# Fitting a minibinder to an arginine-rich site

How do you hold a surface that mixes positive charge with oily patches? That was the problem posed by a DUF4258 domain-containing protein from Schaalia cardiffensis, where arginines surrounded aromatic rings and small nonpolar side chains. An acidic group can pair with arginine, but burying it means stripping away its water, while a nonpolar group gains little unless it fits.

The target sequence was: MPRIKRISYHGRRRAAERQISEQELLEVLNDYSLSRPAANGDRMLFEGHVHADGSRVCVVVSWPPDETDSVVVVTCWRK

The starting binder, with 94 residues and three helices at the interface, was: SNFNFSNKQVKEMIMTPAKIYLKKMERLKKEADDKEFVKKEKEILKEWKAVEKAQKEMLKDLLGLEDPDKIEMIYDMFLDEAEEELDEEEEEEN

Backbone model:
């Protein structure tokens, strides 16, 4: 499972606005129920349920992961 | 294959203001101390939120989208691309 290399400035603003913690982002990346391309193969969408309240969280990351198996978080939201 | 950034005019209508906003924020981070940064960042974000709302409505209308989550995702991807282009431009200048 990929690790988070960093969260972009825009991604940090979205996470703060939507009250999504880094732990919740990792939960989705480690145990998602859905994954699919979000663009021409340079972004991936992951969707999963978070442990705190069982809500569905979506995370868009850079794709593919880099040499250290890490991605950049682009944005996130709750469904 | 699910999303295509081929419409250059739509992309630039969103990305140009986004780059201006990001450059302003980056300059503020370099020039202000932490206290001043927090204060001015709030002011810039307040103004930017009005711009984002208008740009999302424009994107919704141009693409004919009705799913709010999809509109948000596509818009956010344009903002991320603007951030990436700005970072690349700075590397070329240095």
């Amino acid at each position: 499972m990929p690790r988070i290399k960093r969260i972009s400035y825009h991604g940090r603003r979205r996470a703060a606005e939507r009250q999504i913690s880094e732990q919740e982002l990792l939960e989705v990346l480690n145990d998602y129920s859905l994954s699919r391309p979000a663009a021409n193969g340079d972004r991936m969408l992951f969707e999963g349920h978070v442990h705190a309240d069982g809500s569905r969280v979506c995370v868009v990351v850079s794709w593919p992961p880099d040499e250290t198996d890490s991605v950049v978080v682009v944005t996130c939201w709750r469904k | 294959s699910n999303f295509n950034f081929s419409n250059k005019q739509v992309k630039e209508m969103i990305m140009t203001p986004a780059k201006i906003y990001l450059k302003k924020m980056e300059r503020l981070k370099k020039e202000a101390d932490d206290k001043e940064f927090v204060k001015k960042e709030k002011e810039i974000l307040k103004e930017w939120k009005a711009v984002e709302k208008a740009q999302k409505e424009m994107l919704k209308d141009l693409l004919g989208l009705e799913d709010p989550d999809k509109i948000e995702m596509i818009y956010d991807m344009f903002l991320d691309e603007a951030e990436e282009e700005l970072d690349e431009e700075e590397e070329e200048e240095n």

Every structure and every shift in binding was computed, and none was confirmed by measurement. Each candidate was made from the best binder so far, the working design, and compared with it.

## Helices 1 and 2 and the target's helical face

We began with M25A, in helix 1, where the binder's Met25 lay against the target's Tyr9. Where this change was made, predicted affinity slipped. Alanine still touched the ring, but the binder's Met73 lost contact with the target's Val60. A lone methyl group may have given too little support, though that distant loss had no obvious explanation. We kept methionine.

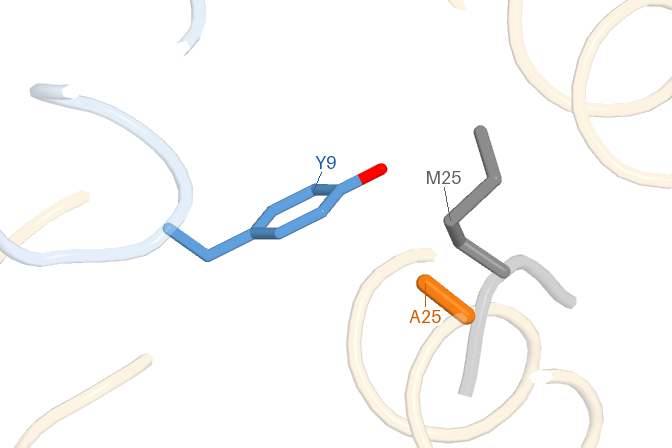
M25A beside the target's Tyr9, with the old side chain gray, the new one orange and target residues blue. Here and below, any dashes link polar atoms that lie close in one sampled model; the text goes by what most predictions agree on, which may be fewer bonds.

Next came S1L+E52Q. The binder's Ser1, in a loop, had no lasting target contact, while Glu52 in helix 2 formed a salt bridge with the target's Arg14 and sat near its Glu17. Here's what the pair did: it sharply lowered predicted affinity. No reliable bound arrangement emerged, and both changes were dropped. Losing the charge at 52 was the likelier cause, although neither was tested alone.

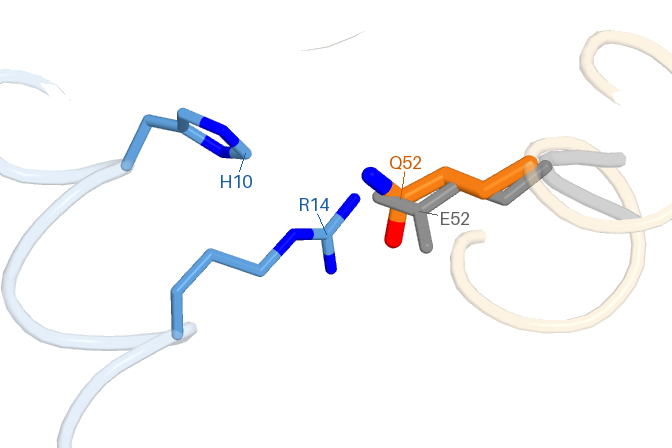
E52Q near the target's His10 and Arg14, with the variant laid onto the earlier design's pose.

## Helix 3 and the target's strands

The candidate M77I altered a helix 3 methionine that rested on the target's Ala38, Ala39 and Arg43. The prediction flagged a large affinity gain. Isoleucine kept Ala38 and Arg43 and traded Ala39 for Val60, suggesting that its stiffer, branched shape suited this nonpolar patch. Elsewhere, the binder's Tyr21 took over from Glu41 in hydrogen bonding to the target's Tyr9, and Glu52 added a salt bridge to the target's Arg13. This became the working design.

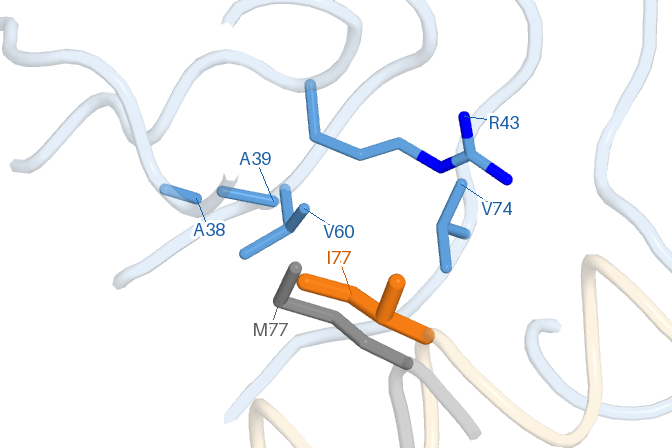
M77I among the target's Ala38, Ala39, Arg43, Val60 and Val74.

Farther along helix 3, L86V shortened a leucine with no steady hold on the target. According to the prediction, the binder was about as good at holding the target as before. Valine made no stable contact either. The Tyr21 contacts and the new bridge to the target's Arg13 disappeared, hinting that they mattered little. Leucine stayed.

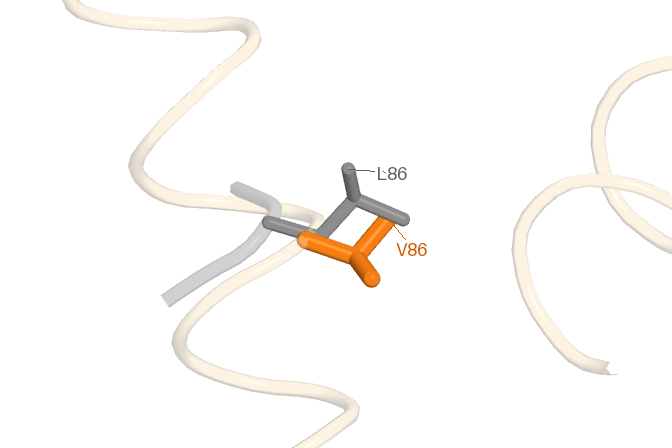
L86V, with no target residue close enough to be drawn.

E52K+D76I replaced two binder acids. Glu52 bridged to the target's Arg13 and Arg14; Asp76, in helix 3, paired with the same Arg14 and hydrogen bonded to the target's Thr75. Where both changes were made, predicted affinity plunged. The complex could not be modelled with confidence, plausibly because Arg14 had lost two partners and gained a positive neighbor. The blame could not be divided, and neither change was kept.

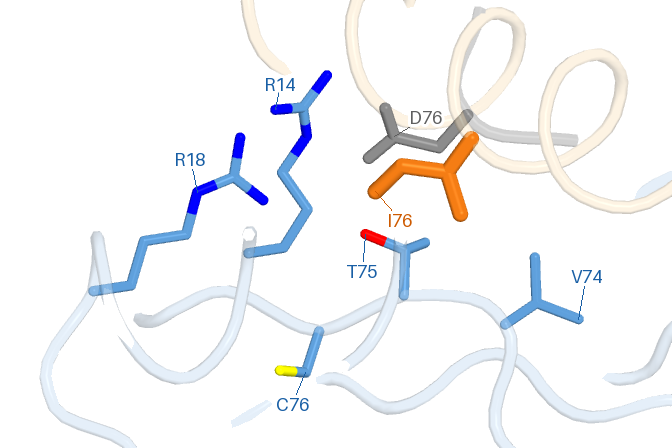
D76I near the target's Arg14, Arg18 and Thr75, with the variant laid onto the earlier design's pose.

I77V took one carbon from the binder's Ile77, which touched the target's Ala38, Arg43 and Val60. That trim lowered predicted affinity. Valine met Ala39 and Arg43 but, like methionine before it, missed Val60. Branching alone apparently wasn't enough without the reach, so isoleucine remained.

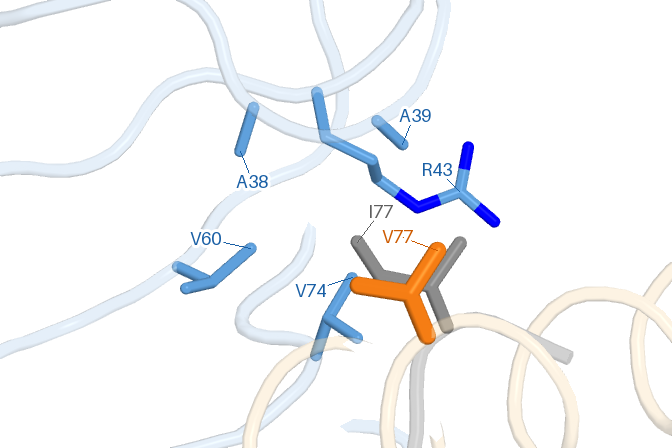
I77V beside the target's Ala38, Ala39, Arg43 and Val60.

About a turn away, D80V replaced a binder aspartate that bridged to the target's Arg43 while lying against its Val74. The calculation flagged an affinity gain. Valine gave up the bridge, kept Val74 and added the target's Ser8. Burying a carboxylate there may have cost more than the bridge repaid, particularly with the binder's Glu84 already serving Arg43. Val80 joined the working design.

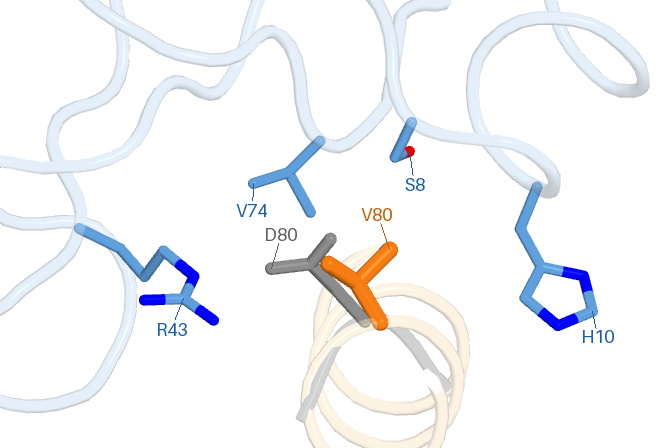
D80V among the target's Ser8, His10, Arg43 and Val74.

E84D then shortened that binder glutamate, the remaining salt-bridge partner of the target's Arg43. According to the prediction, this made the binder worse at holding the target. Aspartate only grazed the target's Arg6 and Arg43. The charge was the same, but the side chain seemed too short to deliver it, and we kept Glu84.

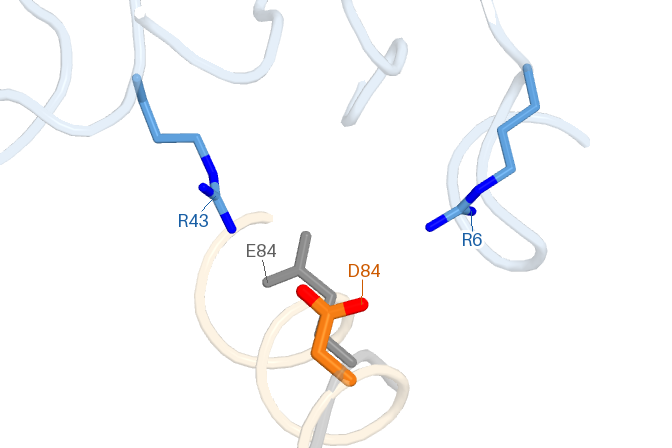
E84D near the target's Arg6 and Arg43.

## Around the target's Arg14 and Arg18, and beyond

E52K now came alone, reversing the binder charge that paired with the target's Arg13 and Arg14. With lysine in place, predicted affinity fell steeply. No trustworthy pose was found, and the change was discarded. Repulsion from the arginines probably outweighed any attraction to the target's nearby Glu17. Since this change sufficed for such a loss, the earlier pair told us little about D76I.

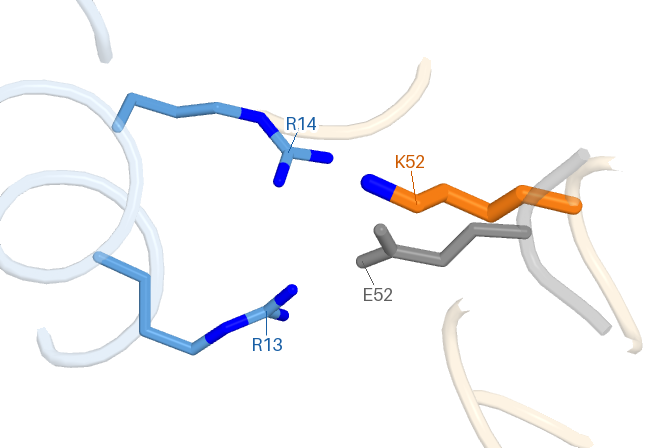
E52K facing the target's Arg13 and Arg14, with the variant laid onto the earlier design's pose.

D76E lengthened the binder's Asp76, which then bridged to the target's Arg14 and Arg18 and hydrogen bonded to its Thr75. Here's what one extra carbon did: it greatly lowered predicted affinity. The model offered no dependable placement for the binder. Presumably the carboxylate had to sit at just the right distance to serve those partners together. Aspartate stayed.

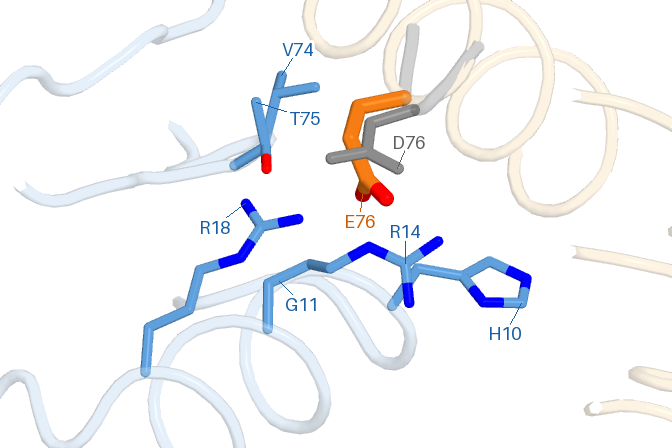
D76E near the target's His10, Arg14, Arg18 and Thr75, with the variant laid onto the earlier design's pose.

Over in helix 1, S6L replaced a binder serine that made no consistent target contact. It was flagged as a likely neutral change for affinity. Leucine also stayed clear of the target, leaving its added bulk nothing there to grip, and it was not adopted.

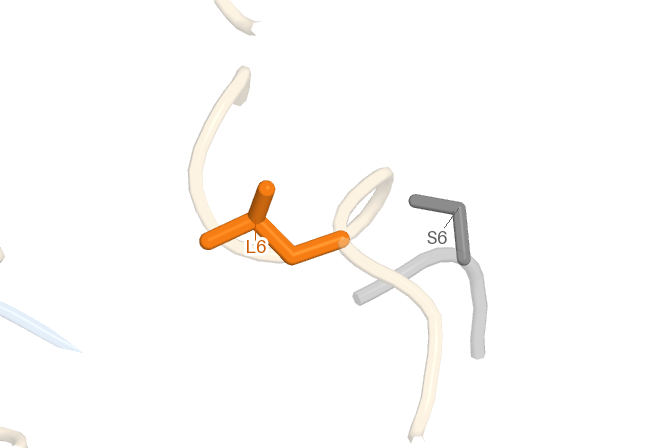
S6L, with no target residue near enough to be shown.

Back in helix 3, E72T replaced the binder glutamate that paired with the target's Arg18. According to the prediction, the binder became much worse at holding the target. Threonine scarcely reached Arg14 or Arg18; the binder's Asp76 also lost its bridge to Arg18, and Ile77 lost the target's Val60. Leaving Arg18 without a good partner may have unsettled the helix's seating. The working design kept glutamate.

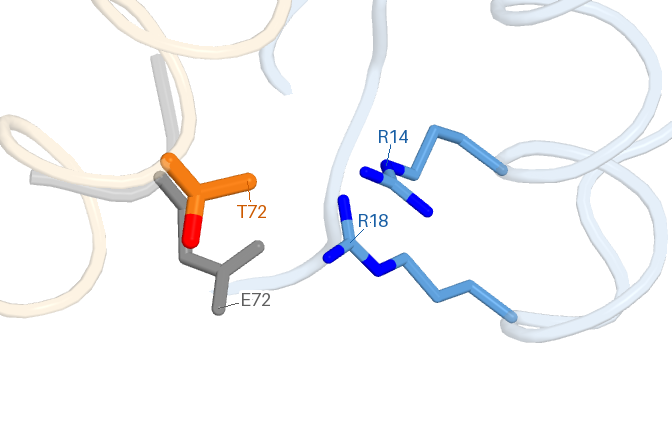
E72T beside the target's Arg14 and Arg18.

## The binder's contacts around the target's Tyr9 and His10

V80N put an amide in place of the binder's Val80, which nestled against the target's Ser8 and Val74. Where asparagine stood, predicted affinity slipped. It kept only Val74, and the binder's Tyr21 lost its contacts with the target's Tyr9 and His10. Together with the aspartate result, this suggested a preference for nonpolar packing over a polar group, charged or not. Valine was retained.

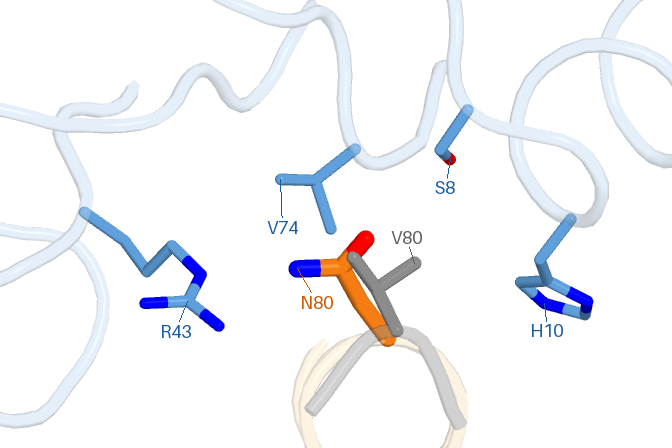
V80N among the target's Ser8, His10, Arg43 and Val74.

L79V+E81D shortened two helix 3 residues: Leu79, which leaned on the target's His10, and Glu81, which sat near the like charge of its Asp42. Together they raised predicted affinity. Val79 kept His10, while Asp81, still near Asp42, gained a bridge to the target's Arg43. The binder's Glu72 added a bridge to the target's Arg14 and Asp76 a hydrogen bond to His10, although Tyr21 lost its contacts. The helix may have seated better, but neither change could claim the credit alone. Both were carried forward.

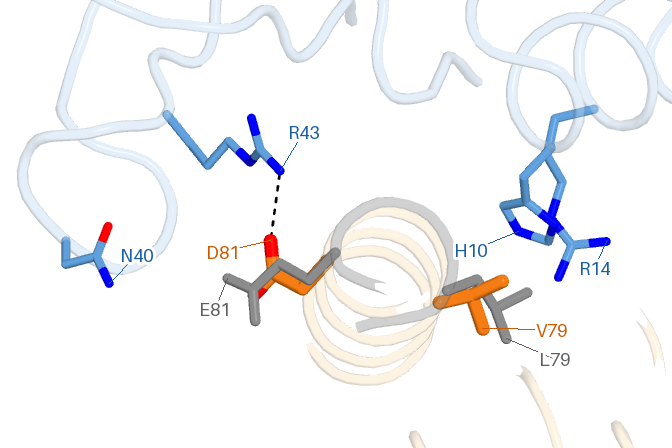
L79V+E81D near the target's His10, Arg14, Asn40 and Arg43.

M25V+L45I+E72S spanned all three binder helices. Met25 touched the target's Tyr9, Leu45 lay on its Arg13, and Glu72 bridged to its Arg14 and Arg18. The prediction flagged a gain in affinity. Val25 and Ile45 kept their predecessors' partners, and Ser72 hydrogen bonded to Arg18, which threonine had not managed. The binder's Glu41 now pressed against Tyr9, while Lys56 came near the like charge of Arg18. So a charge at 72 was dispensable in this combination, though serine may have helped or merely been offset by the other changes. All three entered the working design.

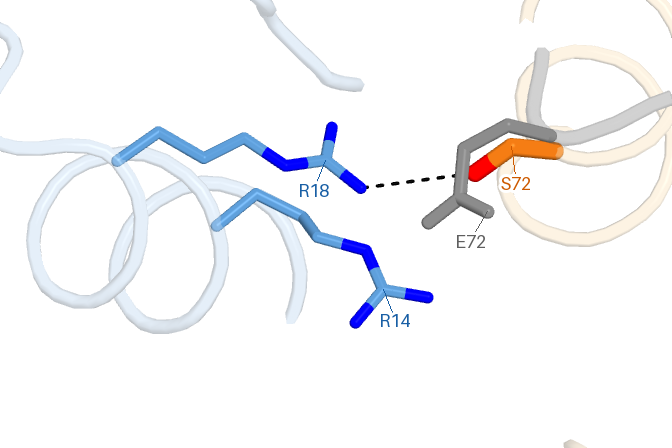
E72S beside the target's Arg14 and Arg18.

E83V replaced a helix 3 glutamate that lay against the target's Ser8 and Tyr9 and hydrogen bonded to the backbone of its Tyr9 and His10. According to the prediction, the binder was left far worse at holding the target. No convincing complex emerged. Valine's side chain cannot accept hydrogen bonds, so an anchor had probably been lost, and Glu83 stayed.

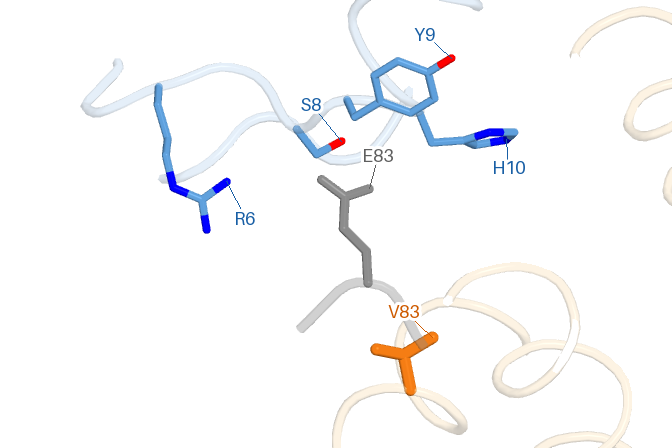
E83V near the target's Ser8, Tyr9 and His10, with the variant laid onto the earlier design's pose.

## What this target wants from a binder

The best design carried M25V+L45I+E72S+M77I+L79V+D80V+E81D. It was predicted to bind far better than the start, with a confidently modelled interface.

Its sequence was: SNFNFSNKQVKEMIMTPAKIYLKKVERLKKEADDKEFVKKEKEIIKEWKAVEKAQKEMLKDLLGLEDPDKISMIYDIFVVDAEEELDEEEEEEN

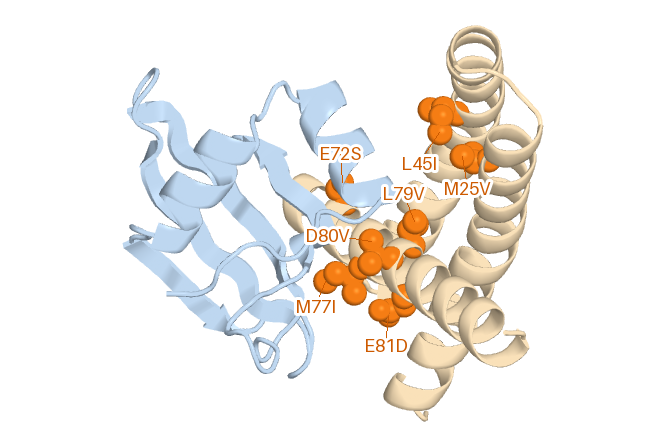
The final complex, with the target pale blue, the binder pale orange and side chains that differ from the start as orange spheres.

The predictions favored precisely placed acids on the binder: Glu52 for the target's Arg14, Asp76 for its Arg14 and Thr75, Glu83 for the backbone of its Tyr9 and His10, and Glu84 for its Arg43. Among these, they favored fitted nonpolar side chains, with Ile77 reaching the target's Val60 and Val80 against its Ser8 and Val74.

Around that core, the models favored more than alanine at binder position 25 and a partner for the target's Arg18 at 72, either glutamate or, with its accompanying changes, serine. Val79 and Asp81 were supported only as a pair. The binder's Asp69 and Met73 lay on the target's Trp77 but were never varied.

The predictions argued against lysine at binder position 52, threonine at 72, a longer acid at 76 or a shorter one at 84, a smaller side chain at 77, a polar one at 80, and valine at 83. Changes at 6 and 86, away from the target, made little computed difference.